# Shaping a minibinder against a hydrogenase maturation protease

The starting design was a minibinder of 70 residues, folded into three helices and set against a hydrogenase maturation protease.

Target sequence: MKKVLLCVGNELRGDDGVAIALGRLVEEQMPEWSVFFGYDTPESEFGKLRELAPDVIVVADAMSGFKEGEIEFLDLSDERTYLYSTHNLPTPILISYLRGICSKTIFLGISVLLENVLHFSEGLSQGASDSAFVALGRIKELDGMLKG

Starting binder sequence: MSIRERFLRYLRRLAVNEDERRLFRQIRRVYRRIRAGEFDFDRDFAEFMRLLRALFRQIRARLLENRRNR

Here is the predicted structure of the unmutated complex.
């Protein structure tokens, strides 16, 4: 089974780097997963993803407007997710076209405080760093379900 | 109704000034070409995403400005 984590975000905008941090943890701890760092333009990875032909894709991105620390595999029929991307990702469009590459494409939202992404800075807040570890746990749970 | 159509309808509702409506019209034209099979996906999809991001950024900036002025 070919499992992909596609990480969206920008490490130079504080907590907007939380999904990138998650990606590094998955690379380190879950070698069966292929991690793609899409940064601000995840669609640039589509050619590589078509070539790989994965069985599952998880797209991870920072979100605001929810309770800090919330980690959710989001339902794209829920319009609440359409404007909460921290860097204007058109998530429903992105996911819809990714499902043409891999039908099992899932969005993982990692809630951060909006004030922690509004200005240029490096490094995660403690809350976002903790959230990356919680999100890693959610990926491990999903991995176990895929095996079972 | 597809997730793509639902999202585009949502953006149409949010586009309230002429600049936002112009961007939405451009997005709709590109989307129609995609649906008709009349465009190079690898070349033209980046333009589609760029227009979507531009509209989304403009809407979000307006909503944040309105919140600040309250």
């Amino acid at each position: 089974m070919k499992k992909v984590l596609l990480c969206v975000g920008n490490e130079l905008r504080g907590d907007d780097g939380v999904a990138i941090a998650l990606g590094r943890l998955v690379e380190e701890q879950m070698p069966e997963w292929s991690v793609f760092f899409g940064y601000d333009t995840p669609e640039s990875e589509f050619g590589k993803l078509r070539e790989l032909a994965p069985d599952v894709i998880v797209v991870a991105d920072a979100m605001s407007g929810f309770k800090e620390g919330e980690i959710e595999f989001l339902d794209l029929s829920d319009e609440r997710t359409y404007l909460y991307s921290t860097h204007n990702l058109p998530t429903p469009i992105l996911i819809s076209y990714l499902r043409g590459i891999c039908s099992k494409t899932i969005f993982l939202g990692i809630s951060v405080l909006l004030e922690n992404v509004l200005h240029f800075s490096e490094g995660l807040s403690q809350g976002a760093s903790d959230s990356a570890f919680v999100a890693l746990g959610r990926i491990k749970e999903l991995d176990g379900m895929l095996k079972g | 109704m597809s997730i793509r159509e639902r999202f585009l309808r949502y953006l149409r509702r949010l586009a309230v000034n002429e600049d936002e409506r112009r961007l939405f019209r451009q997005i709709r034209r590109v989307y129609r070409r995609i649906r008709a099979g009349e465009f190079d996906f690898d070349r033209d999809f980046a333009e589609f995403m760029r227009l979507l991001r531009a509209l989304f950024r403009q809407i979000r900036a307006r909503l944040l400005e309105n919140r600040r002025n309250r």

Helices 1 and 3 formed most of the interface. The binder's F7, F45, M49 and L52 covered a nonpolar patch around the target's P90 and I93. Around that patch, the binder's R13, D42 and R53 made salt bridges to the target's E79, R50 and E43, respectively.

All structures and effects on binding described here came from computation, and none was measured. Each step mutated the template, meaning the best binder so far, and was compared with it.

## Along helix 3

Step 1, R53->F, made predicted affinity much lower. The arginine had paired with the target's E43 and hydrogen-bonded to the backbone of its D40. Phenylalanine can do neither, which probably explained the loss, though the variant could not be placed reliably.

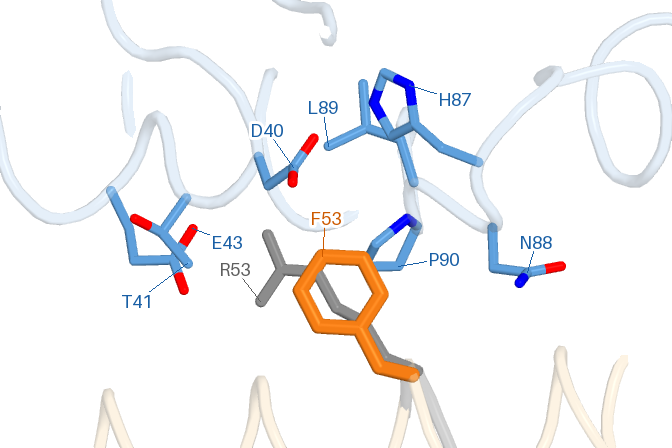
R53->F overlaid on the earlier pose near the target's D40 and E43, with the old side chain gray, the new one orange and target residues blue. Throughout, dashed lines are the polar contacts of just the one model drawn; the description keeps to bonds found in a majority of the models.

Step 2 combined R53->L with F56->H, and predicted affinity again fell sharply, leaving the pose uncertain. Leucine also lacked the charge to pair with the target's E43, while histidine put a polar ring where phenylalanine had met the target's Y82, L83, N88 and L89. Either could have contributed.

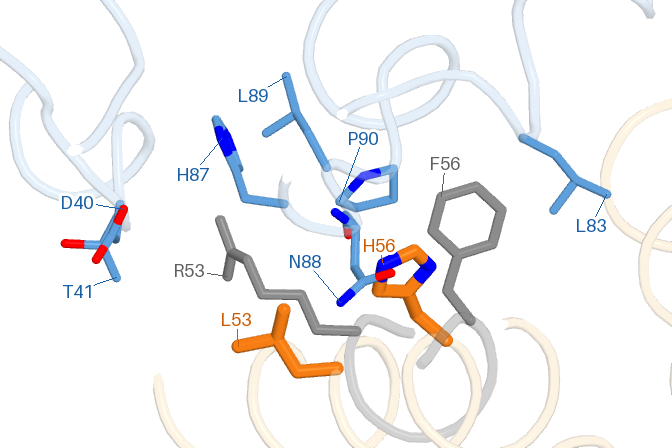
R53->L and F56->H overlaid on the earlier pose, near the target's D40, L83, N88 and L89.

Q58->S, in step 3, left predicted affinity about the same. Neither side chain kept steady contact with the target, so there was apparently little to gain or lose. The starting design remained the template.

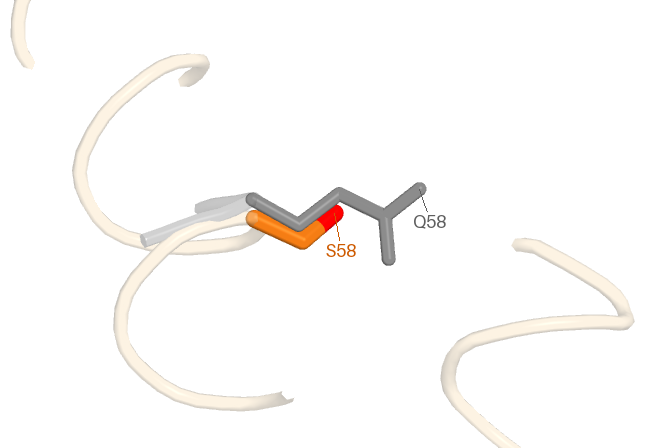
Q58->S, with no target residue close enough to be drawn.

## Helix 1 and the surface around the target's P92

Step 4 paired I3->L with F48->L and gave much higher predicted affinity. L3 lay against the target's L76 and P92, as isoleucine had. L48 only grazed the target's I93, where phenylalanine had rested, and the binder's F56 gained contact with the target's P90. Leucine favors helices more than isoleucine does, and a smaller residue at 48 may have let the helices settle, but neither mutation was tested alone. Both entered the template.

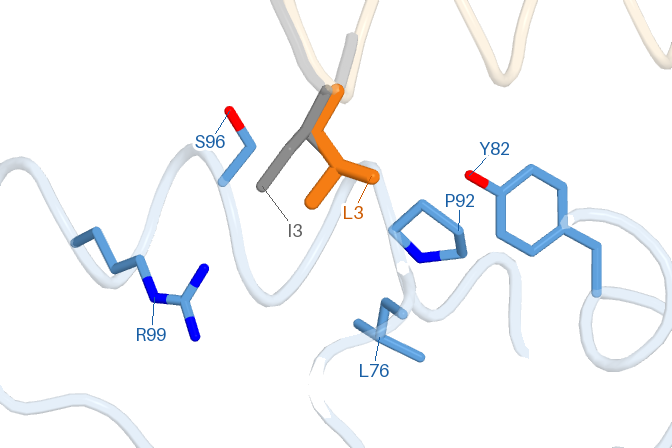
I3->L beside the target's L76, P92 and S96.

With F7->E and Y10->W in step 5, predicted affinity dropped steeply and no dependable pose emerged. F7 had nestled among the target's Y82, P90, P92 and I93, a poor setting for a charge. Y10 had lain against the target's E79, Y82 and L83, where tryptophan may have fitted badly. Their effects could not be separated.

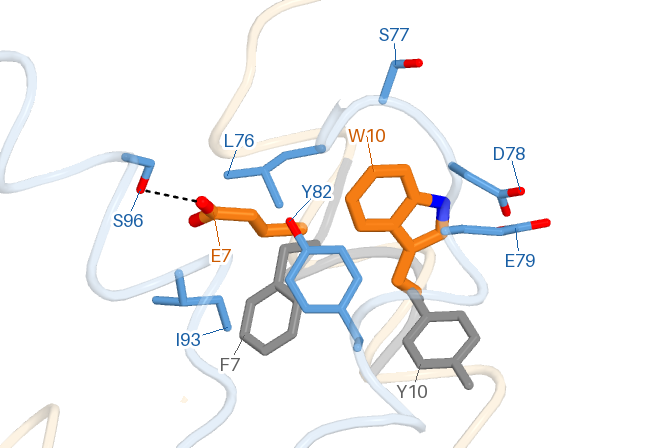
F7->E and Y10->W near the target's E79, Y82 and I93.

Step 6, R4->M with Y10->I, also produced far lower predicted affinity. R4 had hydrogen-bonded to the target's S96 and leaned on its Y97. Methionine kept a long side chain without the hydrogen-bond donors, and isoleucine removed the ring at position 10. The variant's own contacts were uncertain.

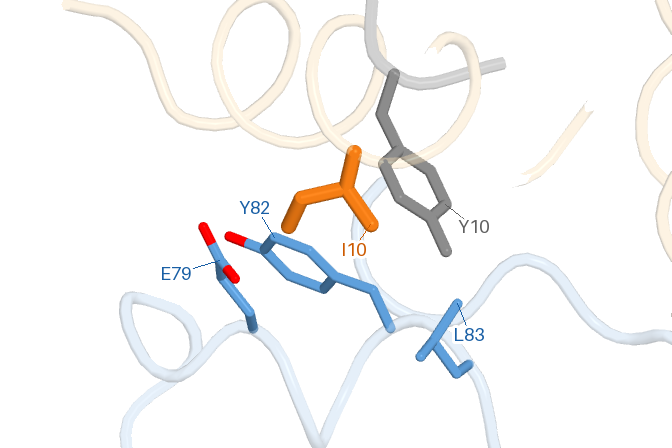
Y10->I near the target's E79, Y82 and L83.

Predicted affinity was much lower for R4->D alone, in step 7, and the complex could not be modelled with confidence. Aspartate is short and oppositely charged, so it probably replaced neither arginine's hydrogen bond to the target's S96 nor its reach along Y97.

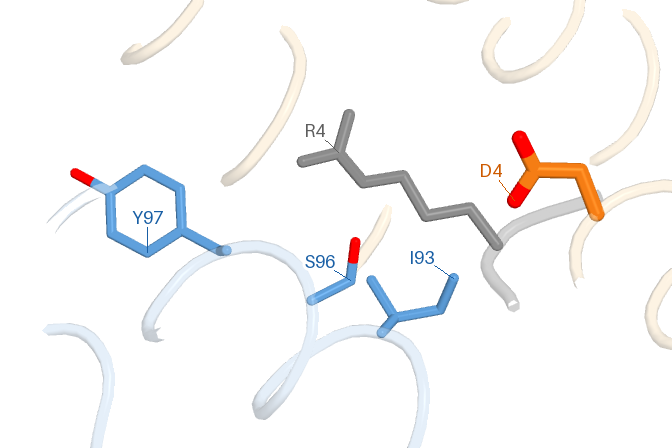
R4->D near the target's I93, S96 and Y97.

## Helix 3 beside the target's F46 and Y97

In step 8, F45->W lowered predicted affinity greatly. Phenylalanine had sat among the target's E43, F46, I93 and Y97. The larger indole ring may have been hard to accommodate there, although no trustworthy pose was available to show it.

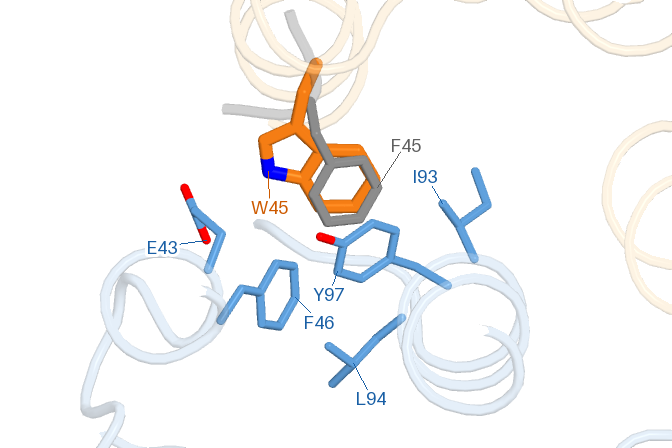
F45->W among the target's E43, F46, I93 and Y97.

Step 9 tried F41->L, and predicted affinity was far lower. Phenylalanine had rested against the target's Y97, whereas leucine lost that contact and merely brushed the target's R50. This suggested that the position needed the reach or flat face of an aromatic ring.

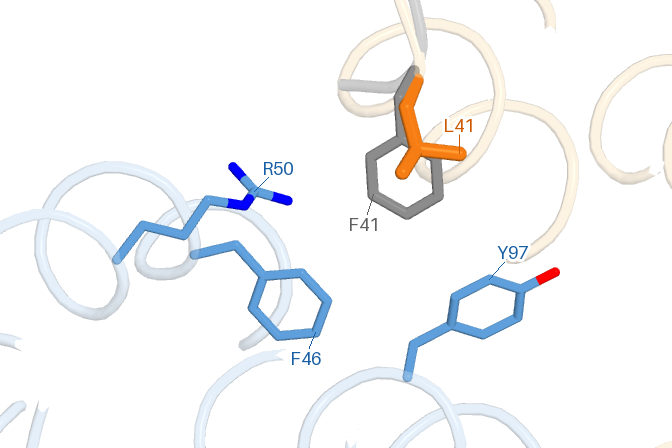
F41->L near the target's F46, R50 and Y97.

M49->T brought a large fall in predicted affinity in step 10, with no reliable placement. Methionine had stretched across the target's E43, P90 and L94. Threonine, short, polar and less suited to a helix, probably could not fill that space.

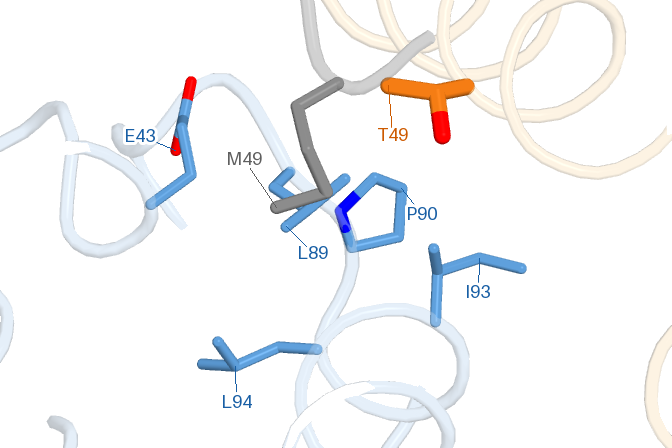
M49->T near the target's E43, P90 and L94.

## Around the rim of the interface

Step 11, R4->L, left predicted affinity much lower and the pose unresolved. Leucine suits a helix and might have touched the target's Y97, but its side chain could not hydrogen-bond to S96. Together with the aspartate result, this pointed to a need for both length and a polar tip.

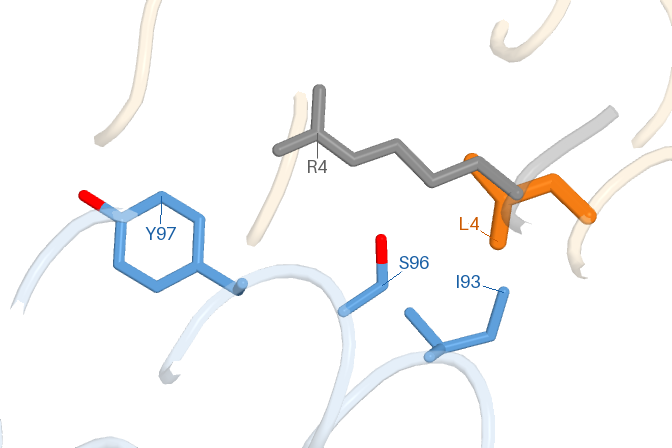
R4->L beside the target's S96 and Y97.

For R6->D, in step 12, predicted affinity was far lower, and the binder had no convincing placement. R6 had only skimmed the target's L76, S77, E79 and Y82, too lightly to explain so large an effect. Reversing the charge near the target's acidic E79 may have mattered.

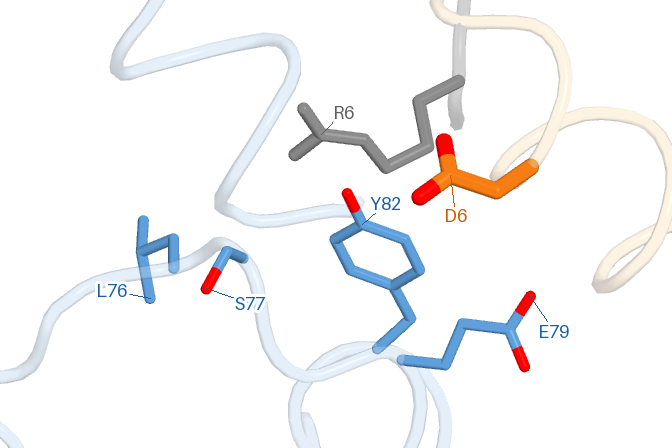
R6->D near the target's L76, S77, E79 and Y82.

R57->K made no appreciable difference to predicted affinity in step 13. Both residues were long and positive, and both just grazed the target's N88. The template kept arginine.

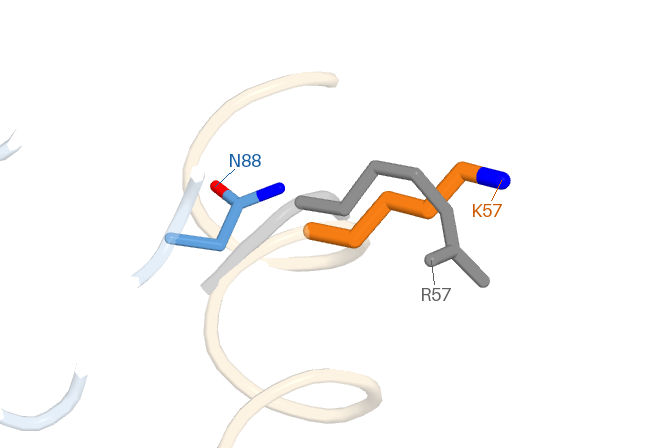
R57->K near the target's N88.

Step 14, R67->W, gave lower predicted affinity. Arginine had lightly touched the target's L114, while tryptophan made no lasting contact. So faint a contact explained little, though exposing a large nonpolar ring or losing a positive charge may have carried a cost.

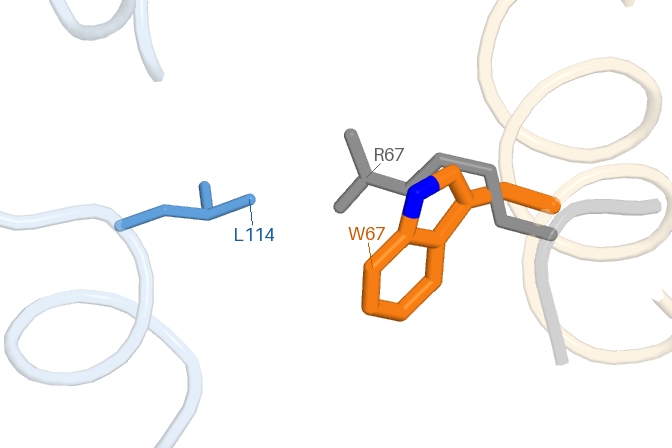
R67->W near the target's L114.

In step 15, R6->S sharply reduced predicted affinity and left the pose in doubt. Since neutral serine also did poorly, repulsion by aspartate was unlikely to be the whole story at this position. Both variants gave up arginine's long-range attraction to the target's E79 and its preference for helices, either of which could have counted.

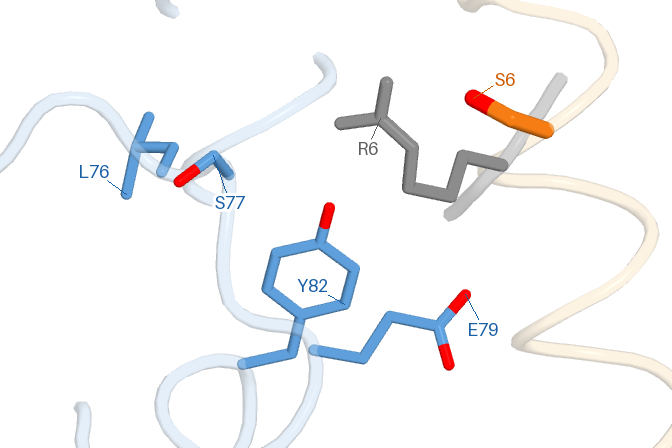
R6->S overlaid on the earlier pose, near the target's L76, S77, E79 and Y82.

R4->T and Y10->H came together in step 16, with much lower predicted affinity and no firm pose. Threonine was probably too short to mimic arginine at the target's S96, and histidine offered its Y82 and L83 a smaller, more polar ring. The result fitted the earlier losses at position 4 without isolating Y10.

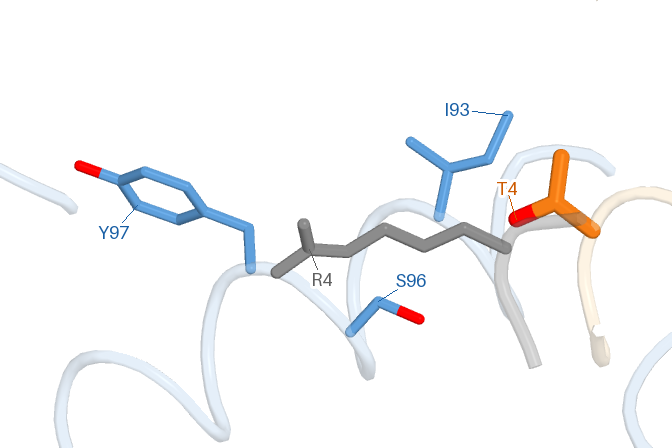
R4->T near the target's I93, S96 and Y97.

Predicted affinity fell a long way in step 17, which joined L3->S with F41->M. Serine removed the nonpolar side chain that had met the target's L76 and P92, and methionine, like leucine before it, offered no ring to the target's Y97. Both explanations were plausible, but the variant's placement was too uncertain to check them.

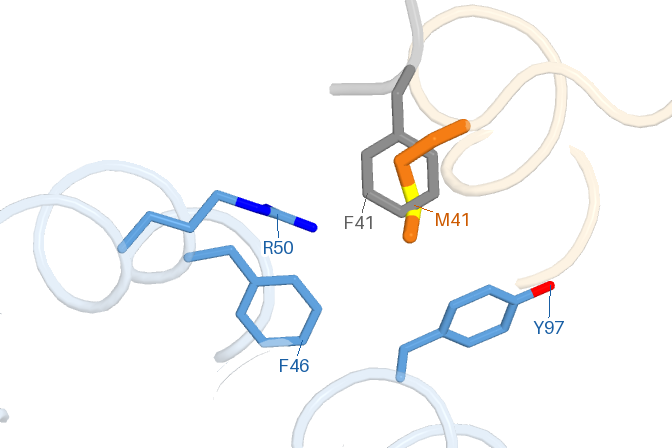
F41->M near the target's F46, R50 and Y97.

## The nonpolar face of helix 3

Step 18, F56->I, raised predicted affinity greatly. Isoleucine kept phenylalanine's contacts with the target's L83, N88 and P90 and gave up the one with L89, while the binder's R60 came to rest against the target's L83. A more compact side chain that was still nonpolar may have let the helix sit more snugly on this loop. I56 joined the template.

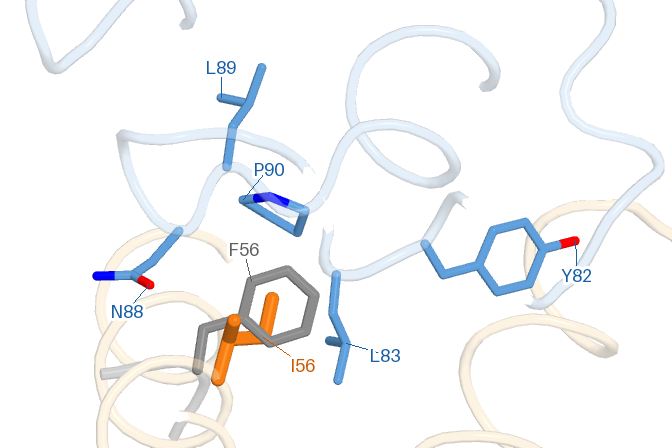
F56->I beside the target's L83, N88, L89 and P90.

Step 19 applied F45->W to the updated template, and predicted affinity was much lower. Tryptophan touched the same target residues as phenylalanine, E43, F46, I93 and Y97, and the binder's F41 gained contact with F46. However, the binder's R4 lost its hydrogen bonds to the target's S96 and Y97, along with its packing against Y97. The extra bulk seemed to disturb neighboring interactions, which could also account for step 8.

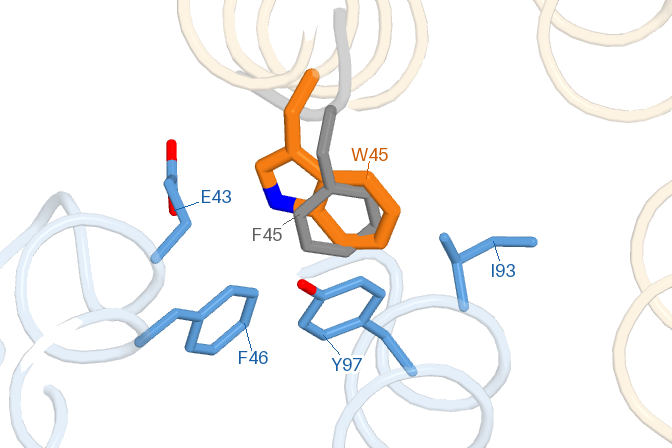
F45->W among the target's E43, F46, I93 and Y97.

## What the target favored

The best design came from step 18 and carried I3->L, F48->L and F56->I. Its predicted affinity was much higher than that of the start, and its interface was modelled with confidence.

Final binder sequence: MSLRERFLRYLRRLAVNEDERRLFRQIRRVYRRIRAGEFDFDRDFAELMRLLRALIRQIRARLLENRRNR

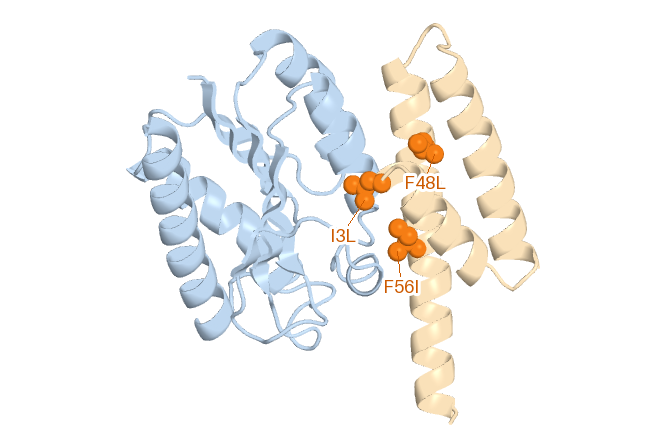
The whole final complex, with the target pale blue, the binder pale orange and the side chains that differ from the start as orange spheres.

The predictions favored a closely fitted nonpolar center. Phenylalanine suited binder positions 41 and 45 beside the target's Y97, methionine suited 49 beside its P90 and L94, and compact isoleucine suited 56 against its L83 loop. Leucines at 3 and 48 were favored as a pair. The binder's F7 and Y10 also carried the interface, though they were changed only in combinations.

At the rim, the predictions favored arginine at binder position 4 for the target's S96 and Y97, at 53 for its D40 and E43, and at 6 and 67 despite light contact. The binder's R13, D42, L52 and R60 made contacts that were never tested by mutation, while 57 and 58 tolerated the mild changes tried. The computed results argued against replacing those arginines with short, acidic or nonpolar residues, removing the ring at 41, shortening 49, or enlarging 45 to tryptophan.